# Reading the interface of a minibinder against a DUF4178 protein

The starting design is a 75-residue minibinder with four helices and a short strand, modelled against a bacterial DUF4178 domain-containing protein.

Target sequence: MLDFDKLFKESKGKPILYKGSTISRLDEFPISNEDTLIISIEKTNSSCRQGVTIDVTGHFEIDGQVYKKGKGLRMLFWEDTYNEPLKVFTKKGSVGVYNIWETITYHPFKNELGETVNKEYKAVHYWFNGAGMIVEEIENGRRYHCNDFRPSENFDAIVFTVQRIVK

Starting design: MLTEEEAIEQMREVYDEYKENGSLTKEEVESIFLGIKQEYAEQNGLPFYVFPDFFFDDDFFDDDESIFYEFLGIQ

Folding the sequences together gives this model.
């Protein structure tokens, strides 16, 4: 039942108000150029694999390796594969932060004989139905309490932090 | 195990359904492409990142398959 799609369409993607809480789908996380971020996944509560995207206008470095192409990059972090600090290079004063999830999806295709064949894909999703984040300020960063697509008032499909390393 | 050739083929098939048959939305194509790259990157011990402007260009997939290799991070 819980579905934020119409509200976020009306707000043009800006935060909305729901039952006294501000709900975001994209958070503008303040940073300075060359800040290093630590992403920590504190909790997951979903049958779907849960993750985090960091969206950089600019480029980034992980373990001494530079990743640069075009105007920017999205870095994806998952509950079961994440471990690396992210050094960020940007002239924009922020990065975008949002939660993601993975499903197995099935799509019908027509083969060369005109027969319908169902094909299975792993797919990465964001920003539809129940998806939204309650954002909490913490020391050197923020904590994100998130729904995935399911109708939930708990905002606990994933709980994660993004924190700047203090020099 | 998803090979390079299998990943390219899956992306081509998904793109063809989107462009020729209209059975997928742009968002569905993006979600599947992210999933293909995620699986490929994990199997090969590669970092997972994507180019934000990759999925929003109406001329993104001309008939040149080199863009699929670039998306996978091979070329």
């Amino acid at each position: 039942m819980l579905d934020f799609d119409k509200l976020f369409k009306e707000s043009k993607g800006k935060p909305i108000l729901y039952k006294g809480s501000t709900i975001s789908r994209l958070d503008e996380f303040p940073i300075s150029n060359e800040d290093t971020l630590i992403i920590s996944i504190e909790k997951t509560n979903s049958s779907c694999r849960q993750g985090v995207t960091i969206d950089v206008t600019g480029h980034f470095e992980i373990d001494g390796q530079v990743y640069k192409k075009g105007k920017g990059l999205r870095m994806l972090f998952w509950e079961d594969t994440y471990n690396e600090p992210l050094k960020v290079f940007t002239k924009k004063g922020s990065v975008g932060v949002y939660n993601i999830w993975e499903t197995i999806t099935y799509h019908p295709f027509k083969n060369e004989l005109g027969e319908t064949v169902n094909k299975e894909y792993k797919a990465v999703h964001y920003w539809f139905n129940g998806a939204g984040m309650i954002v909490e300020e913490i020391e050197n960063g923020r904590r994100y309490h998130c729904n995935d697509f399911r109708p939930s008032e708990n905002f606990d499909a994933i709980v994660f932090t993004v924190q700047r390393i203090v020099k | 195990m998803l090979t390079e050739e299998e990943a390219i083929e899956q992306m081509r098939e998904v793109y063809d359904e989107y462009k020729e048959n209209g059975s997928l939305t742009k968002e569905e194509v993006e979600s599947i492409f992210l999933g293909i790259k995620q699986e490929y990157a994990e199997q090969n011990g590669l970092p997972f990142y994507v180019f934000p402007d990759f999925f929003f260009d109406d001329d993104f997939f001309d008939d040149d398959e080199s863009i699929f290799y670039e998306f996978l991070g091979i070329q």

The binder's first helix rests on target Phe109 and Tyr121, and its second runs past target Val124 and Trp78. A loop and the strand then form backbone hydrogen bonds with target Leu76 and Arg74, while binder Tyr49 covers a hydrophobic patch made of target Phe60, Tyr67 and Leu73.

Every structure and every effect on binding here is computed, not measured. Each mutant is built from the best design so far, called the reference, and compared with it.

## The first two helices and the neighbouring strand

The first mutant changes Glu17 to Leu, which basically leaves predicted binding where it was. Glu17, in the first helix, lies against target Phe109, whereas leucine only grazes target His107 and Pro108. Binder Glu13 gains a hydrogen bond to target Tyr121, but binder Leu24 leaves His107, and these changes may cancel. The starting design remains the reference.

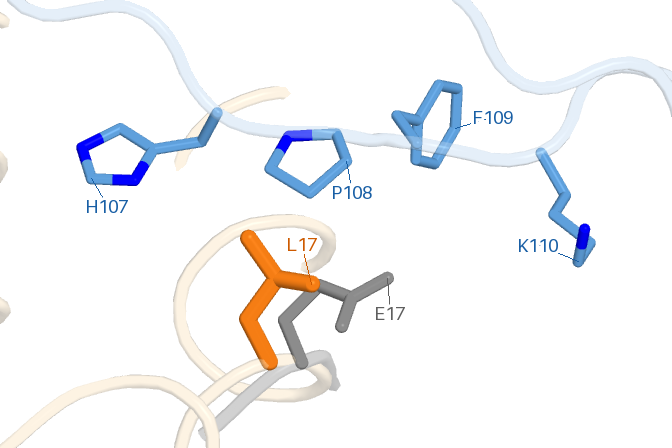
Glu17 to Leu, with the old side chain in gray, the new one in orange, and target His107, Pro108 and Phe109 in blue. Only one of the repeated predictions is pictured each time, with dashes for its possible hydrogen bonds; the description keeps to bonds found in a majority of the models.

With Ile32 to Leu and Val50 to Ile, one would expect weaker binding than the reference offers. Leu32 keeps target Tyr121 and adds His107. Ile50 moves onto the hydrophobic patch, and the binder's backbone bonds from positions 48 and 50 to target Leu76 and Arg74 disappear. The altered pairing could be the cost, but neither substitution is tested alone. Both are dropped.

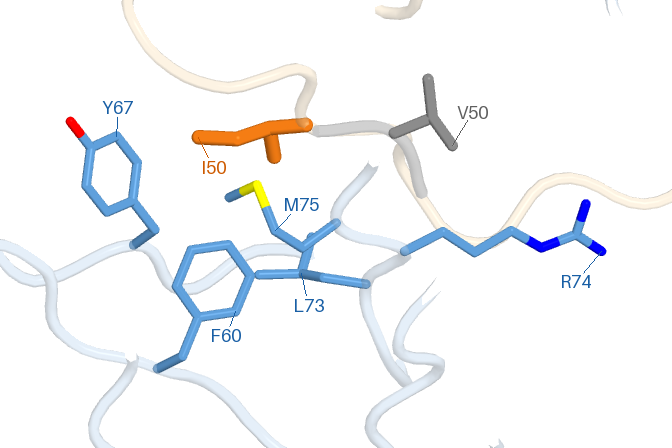
Val50 to Ile among target Phe60, Tyr67, Leu73, Arg74 and Met75.

Should Ser31 to Asn, Gln38 to Thr and Tyr49 to Ile be made together, recognition of the target is predicted to improve. Asn31 retains the backbone bond to target Val124, and its longer polar side chain hydrogen-bonds to target His125. Thr38 still touches target Trp78, without glutamine's hydrogen bond.

Ile49 leaves the hydrophobic patch to pair with the backbone of target Leu76. The strand's register, meaning which residues pair across the interface, has slipped by one, so binder Phe51 now pairs with target Arg74. The credit cannot be divided, and all three substitutions enter the reference.

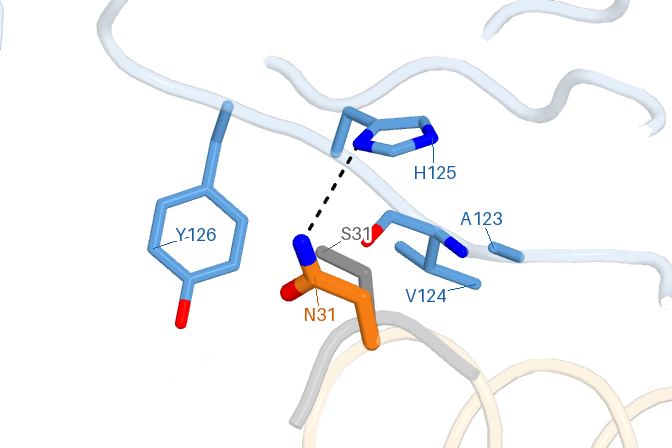
Ser31 to Asn beside target Val124 and His125.

Changing Glu30 to Ser and Ile32 to Met pushes predicted binding downward. Glu30 makes a salt bridge with target Arg74 and a hydrogen bond with target Tyr126, and the short, neutral serine keeps neither. Met32 trades target Tyr121 for His107. Either change could be responsible, and neither is kept.

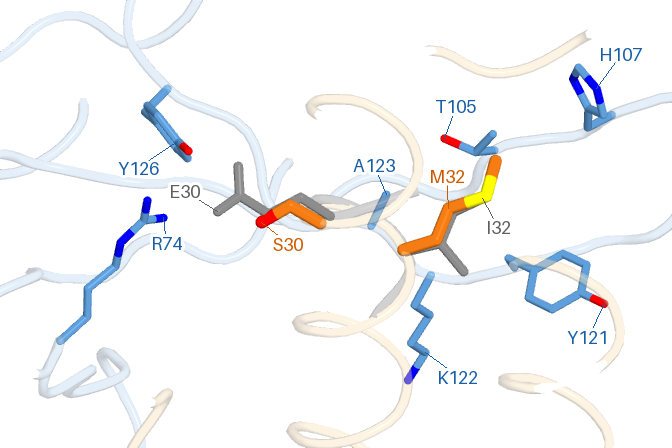
Glu30 to Ser and Ile32 to Met, with target Arg74, His107, Tyr121 and Tyr126.

The next mutant combines Val14 to Trp, Asn31 to Val and Phe51 to Tyr, and one would expect it to bind far more weakly. Trp14 spreads beyond target Tyr121 onto His107, Phe109 and Lys119. Val31 keeps its backbone bond but cannot offer target His125 a polar side chain, and Tyr51 gives up the pairing with target Arg74. Crowding at 14 or the lost hydrogen bond at 31 may contribute. The reference stands.

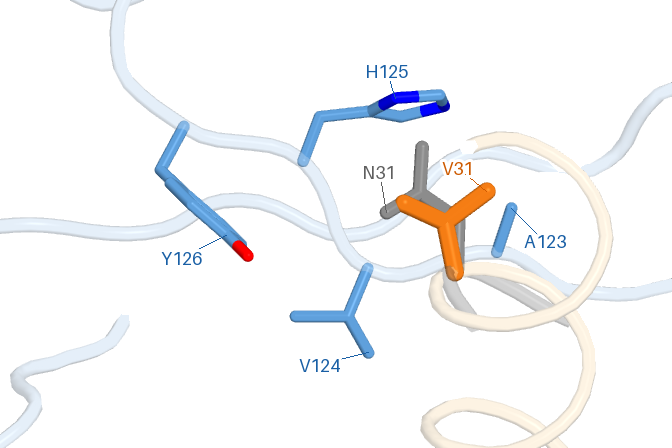
Asn31 to Val against target Ala123, Val124 and His125.

## The strand and the contacts around it

Should Phe51 to Asp and Asp53 to Ile be made, modelled recognition stays about the same. The two positions lose their backbone bonds to target Arg74 and Gly72, respectively, and Ile53 finds no lasting partner. Asp51 now touches target Lys69 and binder Pro52 settles on target Gly72 and Leu73, perhaps compensating. The pair is not carried forward.

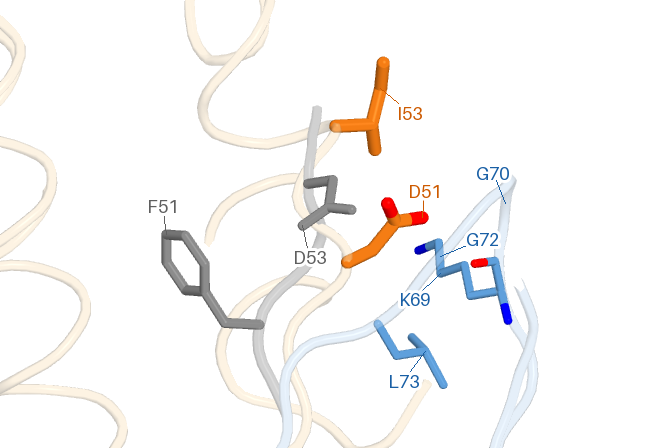
Phe51 to Asp and Asp53 to Ile near target Lys69, Gly72 and Leu73, with the old binder laid onto the new pose.

Phe51 to Gln, on its own, basically moves predicted binding nowhere. Glutamine also exchanges target Arg74 for Lys69, while binder Pro52 leans on target Leu73. An aromatic ring seems unnecessary at 51, though the reference keeps it.

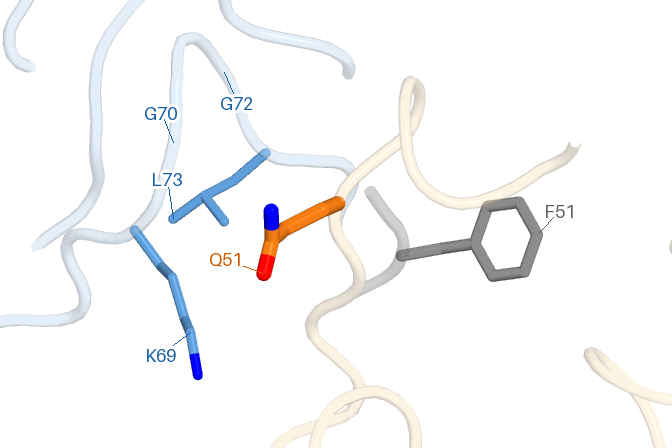
Phe51 to Gln near target Lys69 and Leu73, with the old binder superimposed on the new pose.

For Glu13 to Leu, Phe48 to Ala and Glu70 to Arg together, one would expect binding about as tight as the reference's. Leu13 and Arg70 forfeit the salt bridges to target Lys119 and Lys69. Ala48 loses the ring's contacts with target Ile62, Tyr67, Met75 and Phe77, but gains a backbone bond to target Leu76. That bond may offset the losses, or the lost contacts may matter little. None of the three is retained.

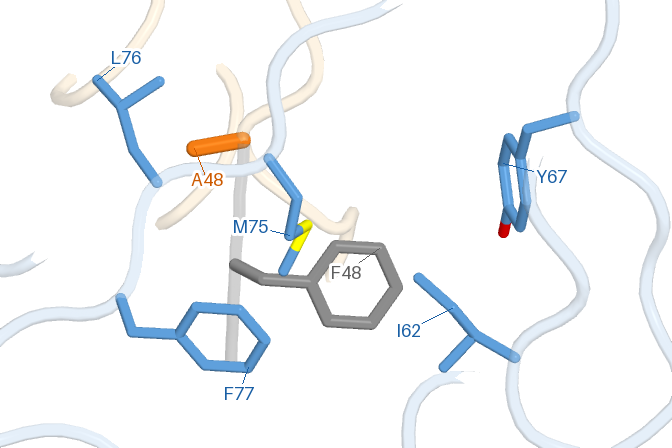
Phe48 to Ala beside target Ile62, Tyr67, Met75, Leu76 and Phe77.

Should Phe51 to Tyr be made alone, predicted recognition continues essentially unaltered. Tyrosine leaves target Arg74 for Lys69 and Leu73, and binder Pro52 again moves against the target. The reference stays, and the earlier large drop now points toward Trp14, Val31 or the combination.

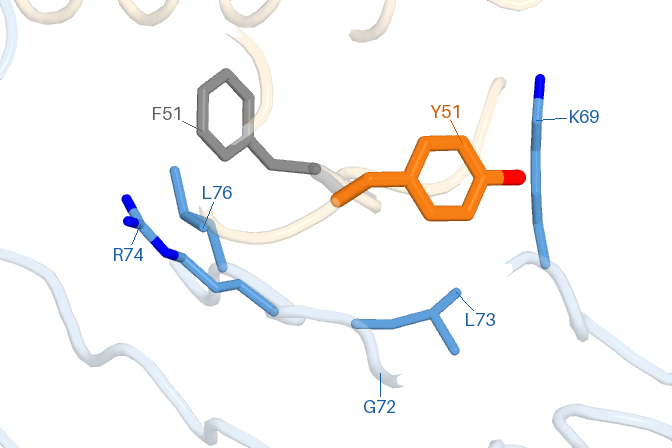
Phe51 to Tyr with target Lys69, Leu73 and Arg74.

## The second helix and the segments flanking the strand

Together, Leu24 to Gly, Ile32 to Phe and Phe54 to Lys push predicted binding sharply downward. Gly24 has no side chain to rest on target His107, and Lys54 loses touch with target Lys69, possibly through charge repulsion. Phe32 keeps target Tyr121 and adds Thr105 and Ala123. Lost hydrophobic contact and extra bulk at 32 are both plausible causes, and the mutant is discarded.

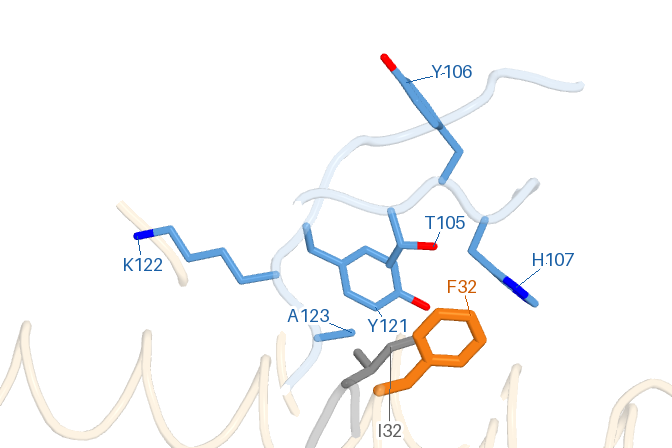
Ile32 to Phe among target Thr105, Tyr121 and Ala123.

One would expect the Pro52 to Leu mutant to bind about as tightly as the reference. Proline only brushes the target here, while leucine lies on target Gly72 and Leu73 and bonds to the Gly72 backbone. The contacts do not explain why this closer fit brings no gain. Proline stays.

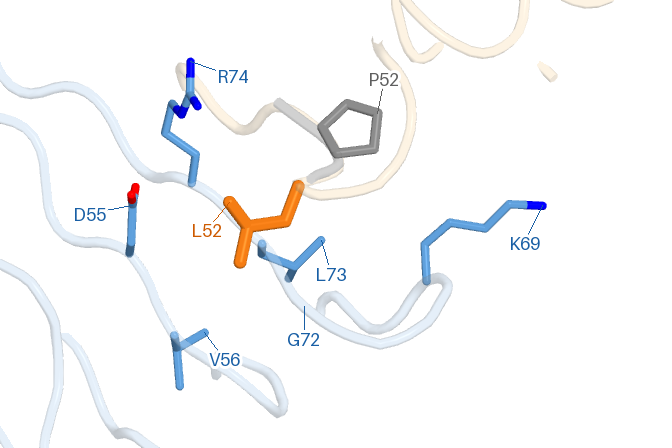
Pro52 to Leu beside target Gly72 and Leu73.

Should Val50 to Trp be made, computed recognition remains much as before. Valine sits on target Tyr67 and Leu73, whereas tryptophan lies against target Arg74 and pairs with its backbone. Binder Glu30 loses its salt bridge to that arginine, so the exchange may be an even one. Valine is kept.

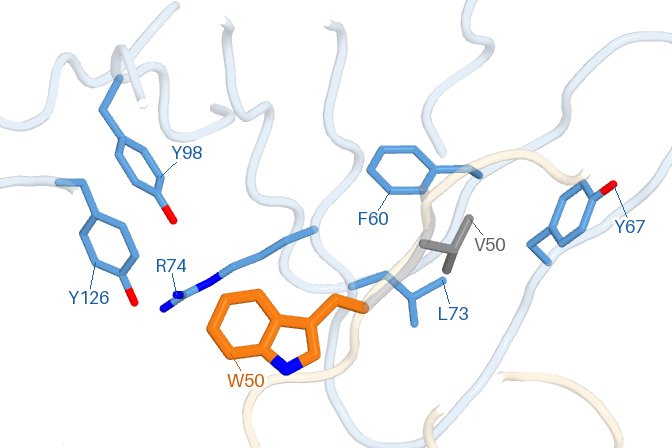
Val50 to Trp with target Tyr67, Leu73 and Arg74.

Phe48 to Pro pushes predicted binding upward. In place of the ring's hydrophobic contacts, this loop position now touches target Leu76 and bonds to its backbone, as in the starting register. Binder Ile49 reaches target Phe60, although binder Glu30 loses its links to target Arg74 and Tyr126.

Proline's carbonyl can still accept a hydrogen bond, and its rigid ring may steady the entry to the strand. That could distinguish it from Ala48, which makes the same bond without a gain, albeit alongside other substitutions. Pro48 joins the reference.

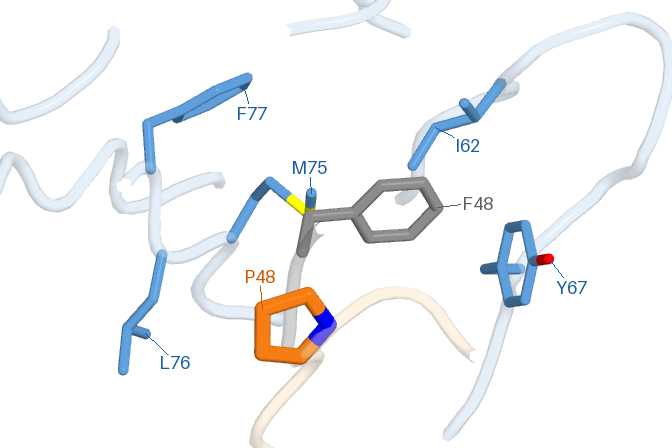
Phe48 to Pro beside target Tyr67, Met75 and Leu76.

With Gly35 to Val, one would expect far weaker binding. Glycine, in the second helix, just skims target Lys122, Ala123 and Val124. Valine presses on these and on target Glu102. New polar contacts appear, but binder Asn31 loses its hydrogen bond to target His125 and binder Gln10 leaves target Tyr121. The branched side chain probably wedges into a spot where the helix needs to lie close. Glycine stays.

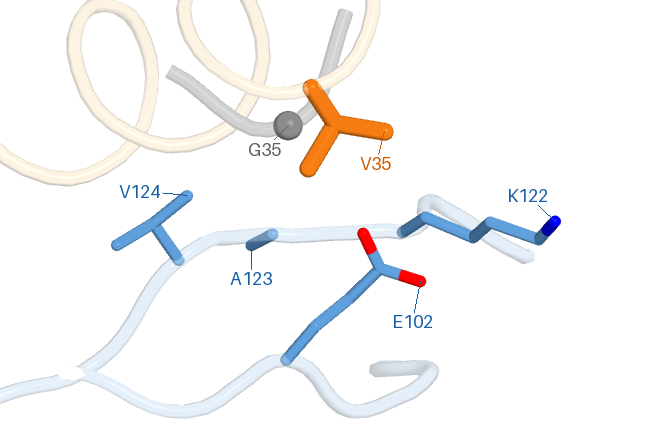
Gly35 to Val against target Glu102, Lys122, Ala123 and Val124.

## The first helix and target Phe109

Should Glu17 to Met and Asn21 to Gln be made, recognition is predicted to improve. Met17 keeps target Phe109 and extends to Lys119 and Tyr121; its flexible, nonpolar chain may suit this aromatic surface better than branched leucine does. Asn21 has no stable partner, but the longer Gln21 reaches target Phe109 and Lys110 and hydrogen-bonds to the Lys110 backbone. Both enter the reference, with their separate shares unknown.

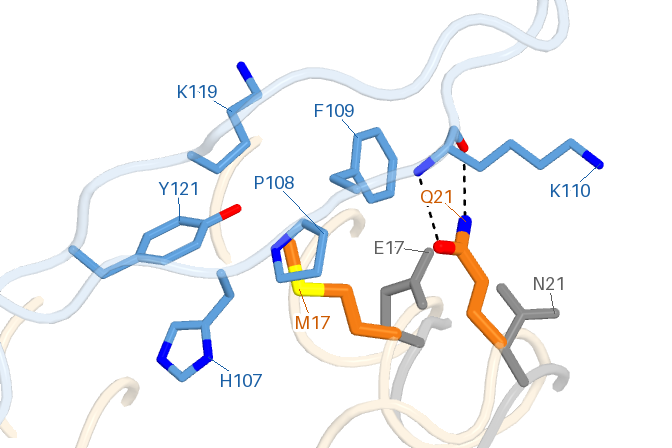
Glu17 to Met and Asn21 to Gln with target Phe109, Lys110, Lys119 and Tyr121.

## Around target Arg74 and Leu76

Val50 to Ile with Pro52 to Asp basically leaves predicted binding level. Ile50 preserves the backbone bond to target Arg74 and adds contact with target Leu76. Asp52 stays on target Gly72 and Leu73, adding a backbone bond to Gly72 and a salt bridge to Arg74. It also approaches target Asp55, whose like charge may cancel the benefit. The reference is unchanged.

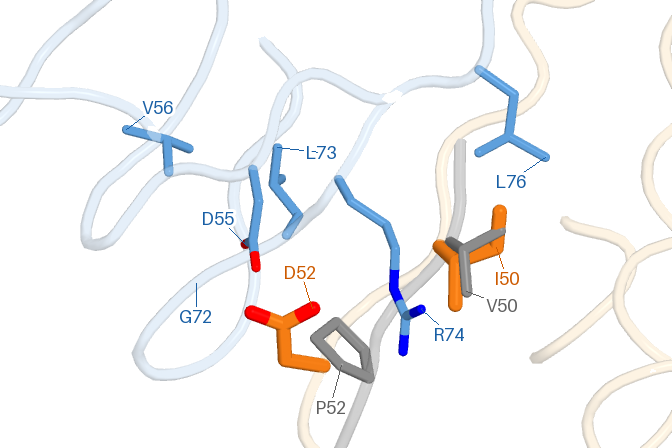
Val50 to Ile and Pro52 to Asp near target Asp55, Gly72, Arg74 and Leu76.

From Pro52 to Asp alone, one would expect about the same affinity as the reference. The same attraction and repulsion appear, and proline is kept. The comparison suggests that Ile50 is harmless here, which casts suspicion on its earlier companion, Leu32, although the background differs.

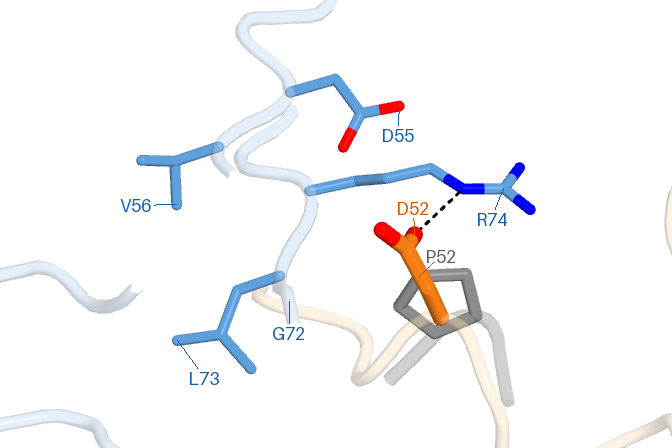
Pro52 to Asp with target Asp55, Gly72 and Arg74.

Should Glu30 to Phe and Pro48 to Phe be made, predicted recognition hardly changes. In the current reference Glu30 again bonds to target Arg74 and Tyr126, whereas Phe30 merely grazes Tyr126. Phe48 returns to target Ile62, Tyr67, Met75 and Phe77, and binder Ile49 takes over the pairing with target Leu76. The contacts do not explain why undoing Pro48 has no clear cost, and its advantage may depend on context. Neither substitution is adopted.

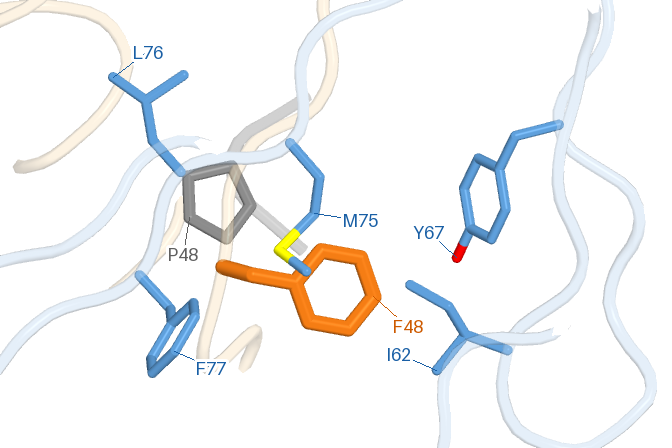
Pro48 to Phe among target Ile62, Tyr67, Met75, Leu76 and Phe77.

## What this target wants from a binder

The best design overall carries Glu17 to Met, Asn21 to Gln, Ser31 to Asn, Gln38 to Thr, Phe48 to Pro and Tyr49 to Ile. It is predicted to bind far better than the start, with a confidently modelled interface.

Final design: MLTEEEAIEQMREVYDMYKEQGSLTKEEVENIFLGIKTEYAEQNGLPPIVFPDFFFDDDFFDDDESIFYEFLGIQ

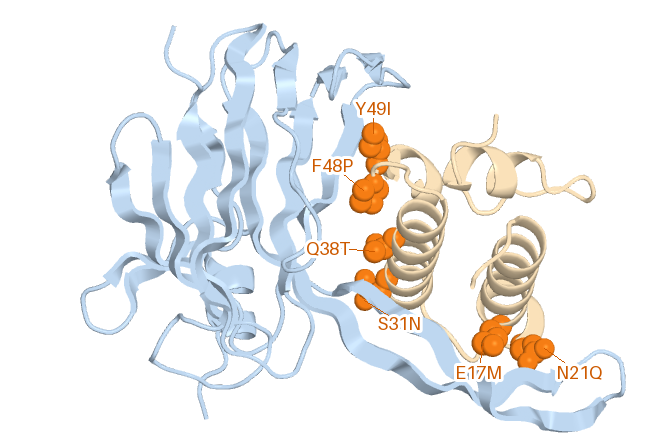
The final complex, with the target in pale blue, the binder in pale orange and the side chains that differ from the start as orange spheres.

The predictions favor a first helix that reaches across target Phe109, Lys110 and Tyr121, with flexible, hydrophobic Met17 alongside long, polar Gln21. On the second helix they favor an amide at 31 that can bond to target His125, introduced together with compact Thr38 on target Trp78 and Ile49 in the strand.

Along the strand, they favor backbone pairing with target Leu76 and Arg74 and an aliphatic side chain on the target's Phe60, Tyr67 and Leu73 patch. Proline at binder position 48 helps in at least one background. Positions 50 to 52 accept varied side chains, and an added salt bridge there brings no predicted gain.

The clearest thing to avoid is bulk at binder position 35, where the predictions strongly prefer glycine to valine. They also favor keeping binder Ile32, since every mutant replacing it fares worse, and more tentatively Val14, Leu24 and Phe54, though none of these four is tested alone.